The binder covered a largely hydrophobic patch of β-sheet on a germin-like protein from the Pentapetalae, along with the loops at its rim. A minibinder of 64 residues, it laid a helix across that surface and paired one of its strands with the sheet's edge.

Target sequence: MCPHTHPRGGEIIFVVDGALTVGTVDSNGKLYKNVLQKGDVFVFPKGLPHYQANFDKANKAVVVSAFGSSNAGTVSLPKNLFGSSIPDEVLTKAFKISADTVQQLRTGQN

Starting binder: MSRREKLFEEMRRRLDEVVGDEELEPVAEEALDFIRAVLDADFPEFEFYVFEGGEVIRQRFVVN

All structures and effects on binding were computed, not measured. Each step mutated the template, meaning the best binder so far, and mutations were carried forward only where noted.

## Step 1: Position 44

Proline 44, which lay against the target's Gly68, Ser69 and Ser70, was changed to glutamine. Predicted affinity stayed about the same. Glutamine hydrogen-bonded to the target backbone at Phe67 and Ser70, perhaps offsetting lost packing.

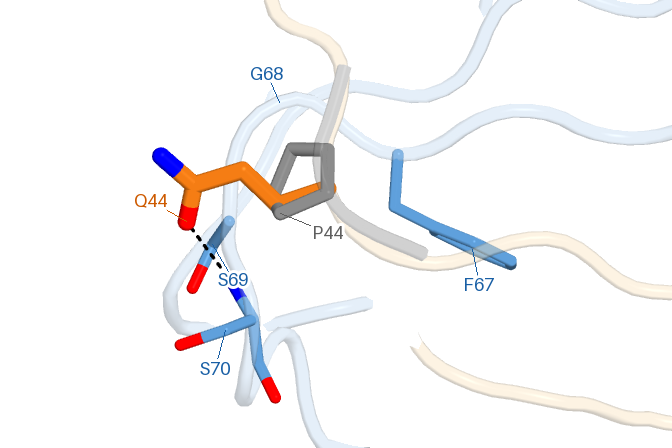
Proline 44 (gray) to glutamine (orange), with target residues Phe67 to Ser70 (blue). In every panel, a dashed line is a polar contact in that particular model; the text counts only contacts that most of the models share.

## Step 2: Positions 19 and 25

Valine 19 became tryptophan and glutamate 25 became asparagine. Only the valine had a steady target partner, Val62. Predicted affinity decreased, and the binder could not be placed confidently. Tryptophan may be too bulky here, though neither mutation was tested alone.

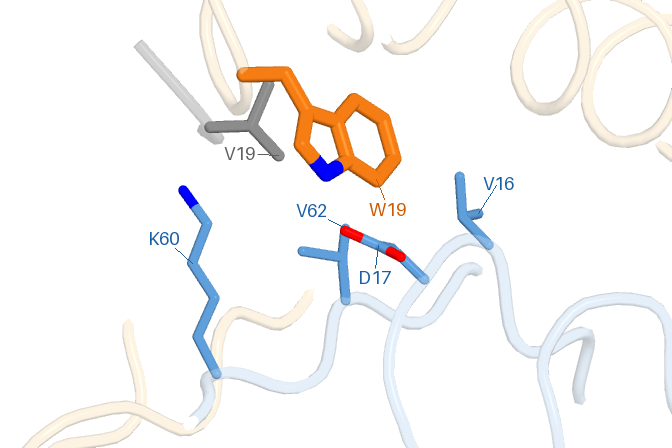
Valine 19 to tryptophan, near target Val16 and Val62.

## Step 3: Position 48

Phenylalanine 48, on the pairing strand and touching target Val64, was mutated to tyrosine. The variant came out behind in the prediction. No reliable binding arrangement emerged, possibly because the added hydroxyl suits these greasy surroundings poorly.

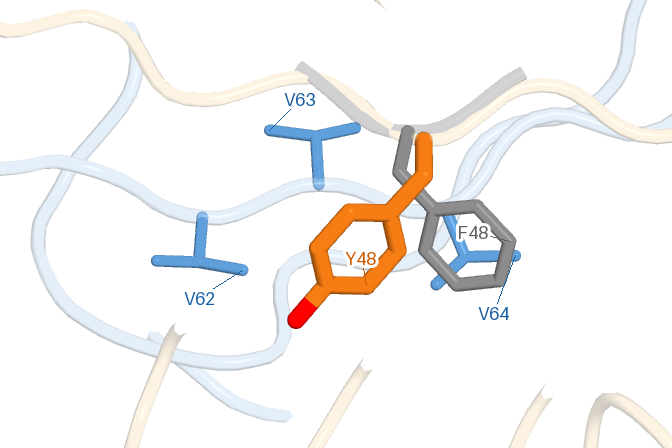
Phenylalanine 48 to tyrosine, beside target Val62, Val63 and Val64.

## Step 4: Position 34

Phenylalanine 34 reached from the second helix to the target's Ile12, Phe14, Val41 and Val64. Changing it to leucine lowered predicted affinity and left the binder's placement uncertain. Leucine probably cannot span the same hydrophobic patch.

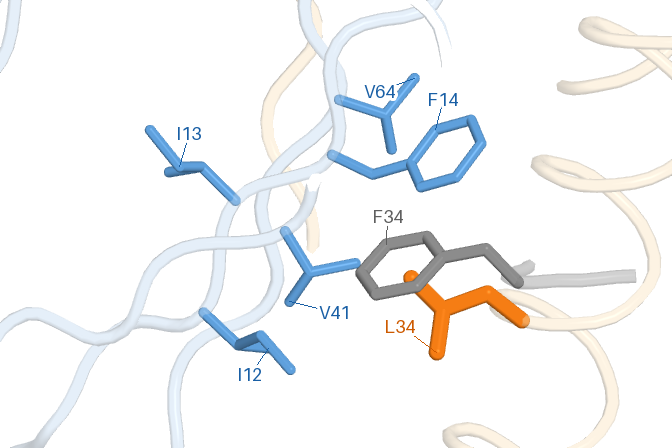
Phenylalanine 34 to leucine, among target Ile12, Phe14, Val41 and Val64.

## Step 5: Position 28

Alanine 28, in the second helix with no lasting target contact, was changed to lysine. Predicted affinity was far higher, and this became the template. Lysine only grazed target Val16, but binder Leu24 now met target Lys38, and binder Ile35 met target Val64. The helix may have settled more snugly.

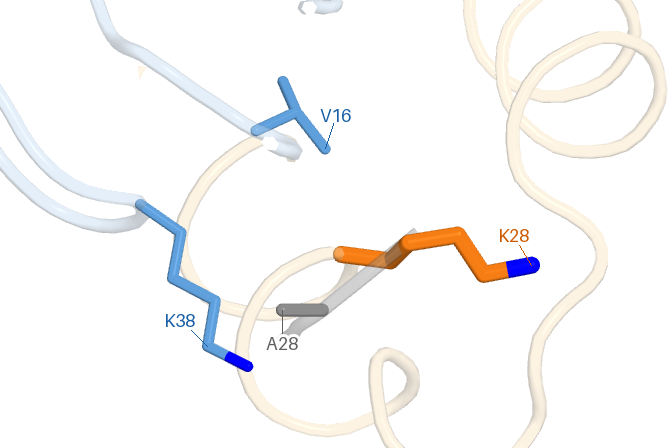
Alanine 28 to lysine, near target Val16 and Lys38.

## Step 6: Position 49

Tyrosine 49, which touched target Ser65 and shared a backbone hydrogen bond with target Val63, became glycine. Predicted affinity decreased. The backbone bond survived without the side-chain packing, and glycine's flexibility may also have loosened the strand.

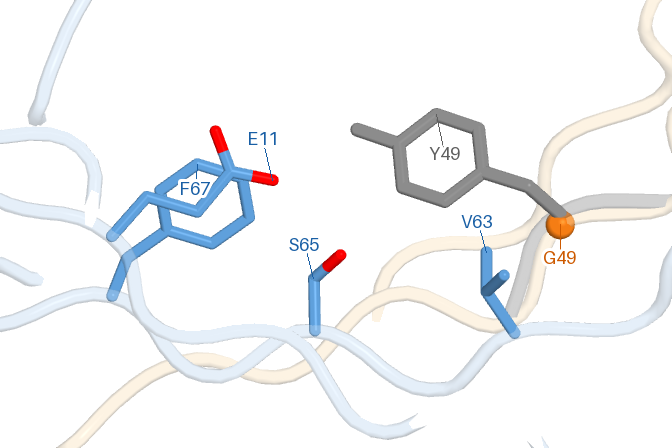
Tyrosine 49 to glycine, with target Glu11, Val63 and Ser65.

## Step 7: Position 60

Arginine 60, on the second strand, hydrogen-bonded to the backbone of target Ser70. Mutating it to serine put the design far behind in the prediction. Serine made no steady target contact, presumably being too short to reach the loop.

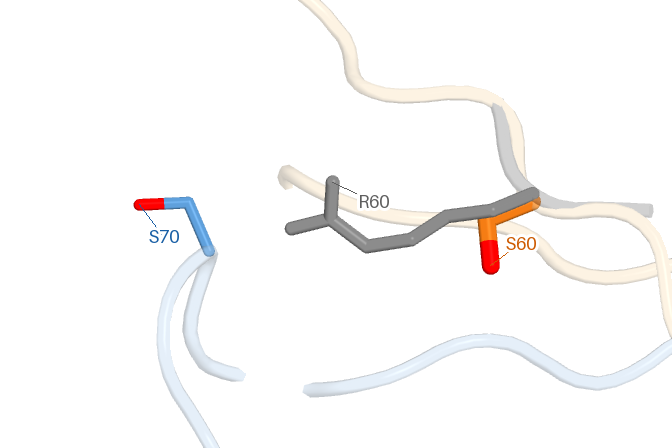
Arginine 60 to serine, with target Ser70.

## Step 8: Position 28

Lysine 28, lightly touching target Val16, was changed to histidine. Predicted affinity was lower. Histidine found no steady partner, and binder Leu24 lost its hold on target Asp17 and Lys38. A new salt bridge from binder Glu25 to target Lys38 apparently did not compensate.

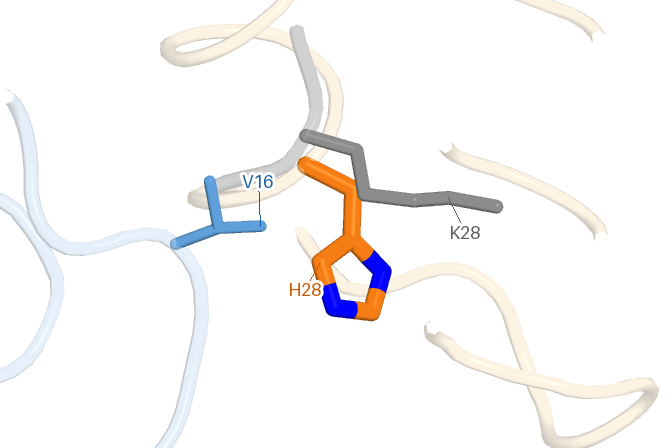
Lysine 28 to histidine, near target Val16.

## Step 9: Position 43

Phenylalanine 43, a loop residue nestled against the target's Ile12, Ala66, Phe67 and Gly68, became histidine. Predicted affinity decreased sharply, with no dependable model of the complex. A smaller, more polar ring probably fits this nonpolar site badly.

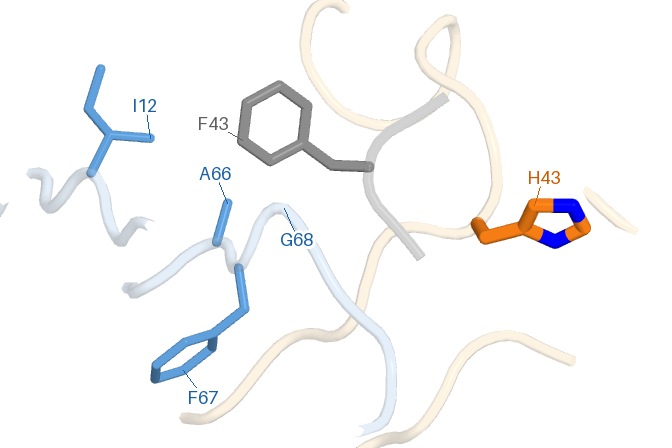
Phenylalanine 43 to histidine, overlaid on the template's pose beside target Ile12 and Ala66 to Gly68.

## Step 10: Positions 49 and 50

This step changed tyrosine 49 to lysine and valine 50 to glutamate. Tyrosine had contacted target Val63 and Ser65, while valine skimmed target Lys60 to Val62. The pair came out behind in the prediction. Lysine formed a salt bridge with target Glu11 and hydrogen bonds to target Gln52 and Ser65, but binder Arg60 lost its bond to target Ser70. That loss, or glutamate's weaker preference for strands, may have outweighed the gains.

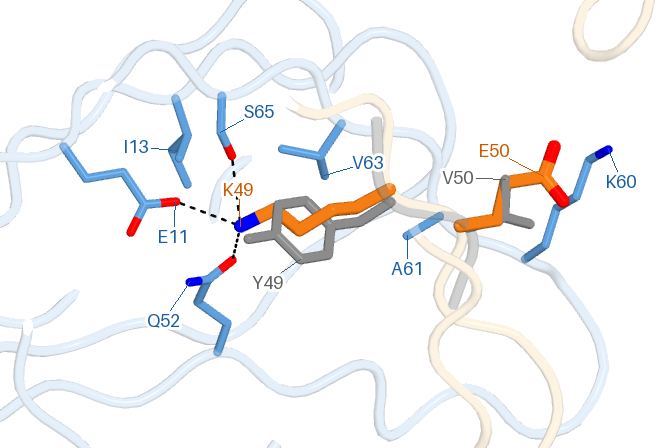
Tyrosine 49 to lysine and valine 50 to glutamate, with target Glu11, Gln52, Lys60 and Ser65.

## Step 11: Positions 4 and 49

Arginine 4, without a steady target contact, became lysine, and tyrosine 49, against target Ser65, became glutamate. Predicted affinity increased, and both mutations entered the template. Glutamate hydrogen-bonded to that serine, and binder Val19 gained contact with target Val16. These gains may have outweighed repulsion from target Glu11 nearby, but neither mutation can be credited alone.

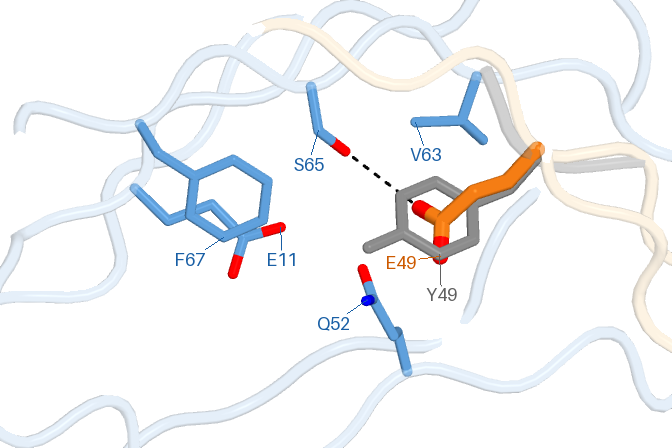
Tyrosine 49 to glutamate, with target Glu11, Val63 and Ser65.

## Step 12: Positions 31 and 43

Alanine 31, on target Phe14, was changed to leucine, and phenylalanine 43, on target Ile12 and Ala66 to Gly68, to methionine. Predicted affinity was much lower. Both kept their partners, yet binder Leu24 and Ile35 lost their packing. Leucine may have displaced the helix, or methionine may be a poor substitute for the ring.

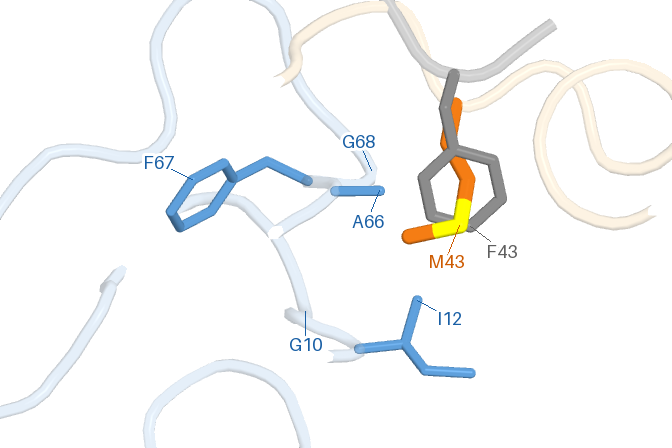
Phenylalanine 43 to methionine, beside target Ile12 and Ala66 to Gly68.

## Step 13: Positions 15 and 43

Leucine 15, touching target Val16 from the first helix, became isoleucine, while phenylalanine 43, beside target Ile12 and Ala66, became asparagine. The prediction put this variant far behind and could not place it reliably. Losing the ring is a plausible cause, though isoleucine may have contributed.

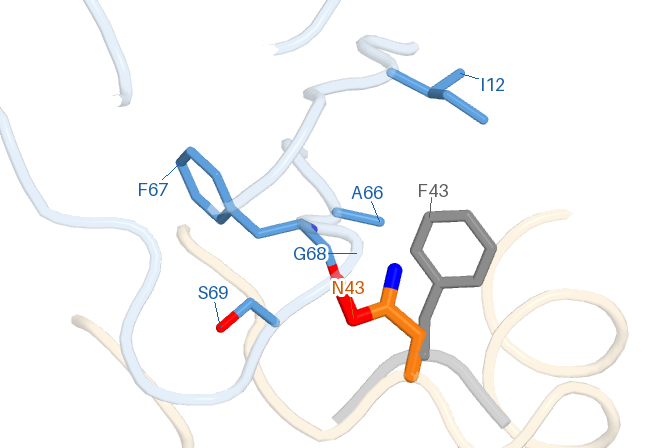
Phenylalanine 43 to asparagine, near target Ile12 and Ala66 to Ser69.

## Step 14: Position 46

Phenylalanine 46, resting on target Ala66 from the pairing strand, was mutated to leucine. Predicted affinity hardly moved. Leucine kept that contact, suggesting that a smaller hydrophobic side chain suffices.

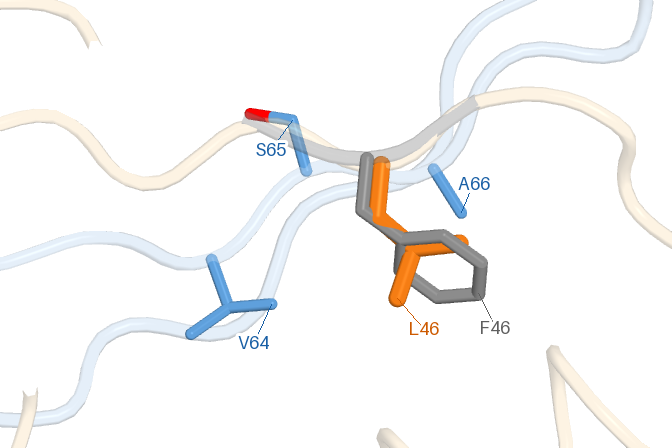
Phenylalanine 46 to leucine, with target Val64, Ser65 and Ala66.

## Step 15: Position 34

Phenylalanine 34 to leucine was tried on the updated template, where the ring touched target Ile12, Phe14 and Val64. Predicted affinity decreased steeply. Of those partners leucine kept only Phe14, supporting the idea that this site needs a broad side chain.

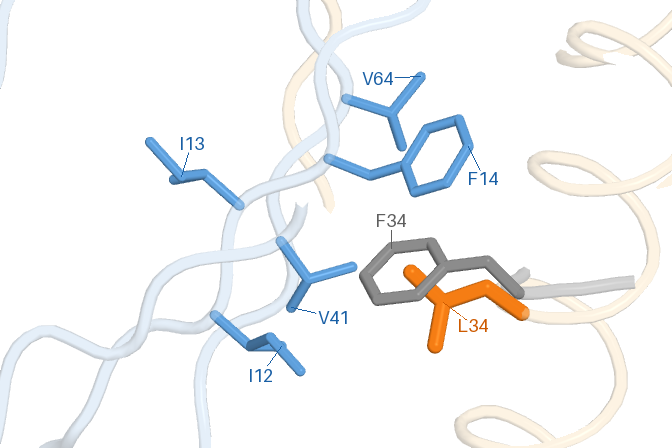
Phenylalanine 34 to leucine, with target Ile12, Phe14 and Val64.

## Step 16: Position 48

Phenylalanine 48, against target Val64, became isoleucine. The variant came out ahead in the prediction and took over as template. Isoleucine only brushed target Val62 to Val64, while binder Leu15 shifted from target Val16 to Val64. The compact, β-branched side chain may favor the strand and leave its neighbors room.

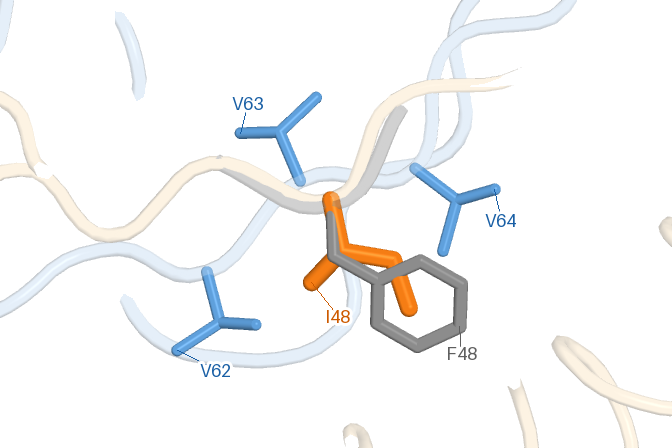
Phenylalanine 48 to isoleucine, beside target Val62, Val63 and Val64.

## Step 17: Position 51

Phenylalanine 51, which contacted the target's Leu20, Gln52, Asn54 and Val63, was changed to isoleucine. The two designs were about level in the prediction. Isoleucine packed less widely but kept the backbone hydrogen bonds to target Asn54 and Ala61, which may matter more here.

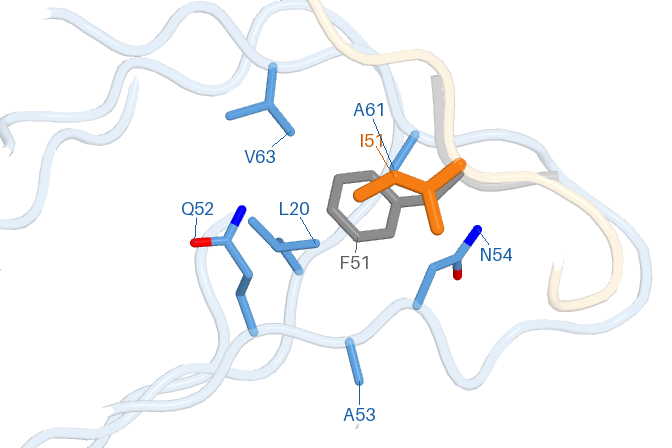
Phenylalanine 51 to isoleucine, among target Leu20, Gln52, Asn54 and Val63.

## Step 18: Position 35

Isoleucine 35, touching target Val64 from the second helix, became tyrosine. Predicted affinity was far lower. Tyrosine packed broadly and hydrogen-bonded to the target backbone at Ile12, Phe14 and Val64, but binder Ala31, Phe34 and Val38 all lost packing. Its bulk probably disturbed how the helix sat.

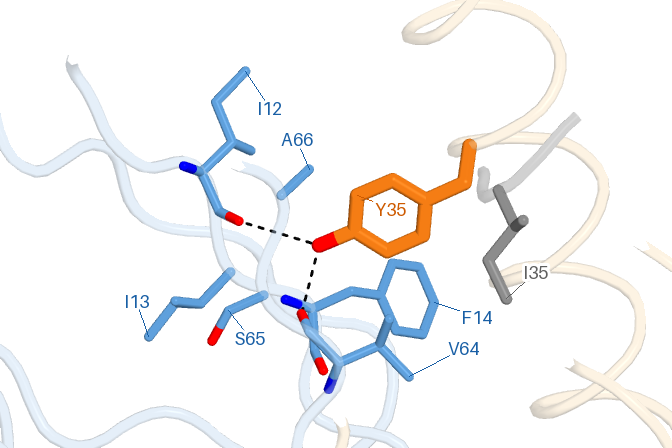
Isoleucine 35 to tyrosine, with target Ile12, Phe14 and Val64 to Ala66.

## Step 19: Position 47

Glutamate 47, lying on target Phe67 with its backbone bonded to target Ser65, was mutated to isoleucine. Predicted affinity was essentially unchanged. Both interactions persisted, so the charge seems dispensable.

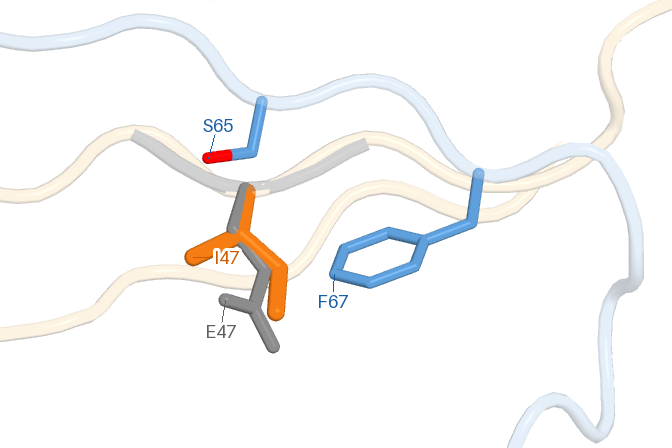
Glutamate 47 to isoleucine, beside target Ser65 and Phe67.

## What the predictions favor

The best design came from step 16, with predicted affinity far higher than the start's. It carried arginine 4 to lysine, alanine 28 to lysine, phenylalanine 48 to isoleucine and tyrosine 49 to glutamate.

Final binder: MSRKEKLFEEMRRRLDEVVGDEELEPVKEEALDFIRAVLDADFPEFEIEVFEGGEVIRQRFVVN

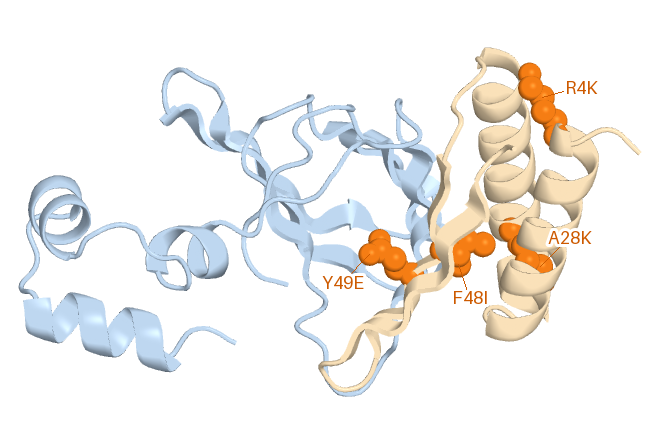
The final complex, with the target pale blue, the binder pale orange and the mutated side chains as orange spheres.

The predictions favor a binder that pairs its backbone with the target strand from Ala61 to Phe67 and covers the adjoining sheet with well-fitted hydrophobic side chains. On the binder, they favor phenylalanine at 34 and 43, arginine at 60 to reach the target loop, lysine at 28, and compact isoleucines at 35 and 48. Glutamate at 49 did well alongside lysine at 4, while positions 46, 47 and 51 accepted aliphatic replacements.

The changes to avoid are smaller side chains at binder positions 34, 43 and 60, glycine at 49, and tyrosine at 35 or 48. Extra hydrogen bonds or salt bridges did not ensure higher predicted affinity, especially when neighboring residues lost their packing.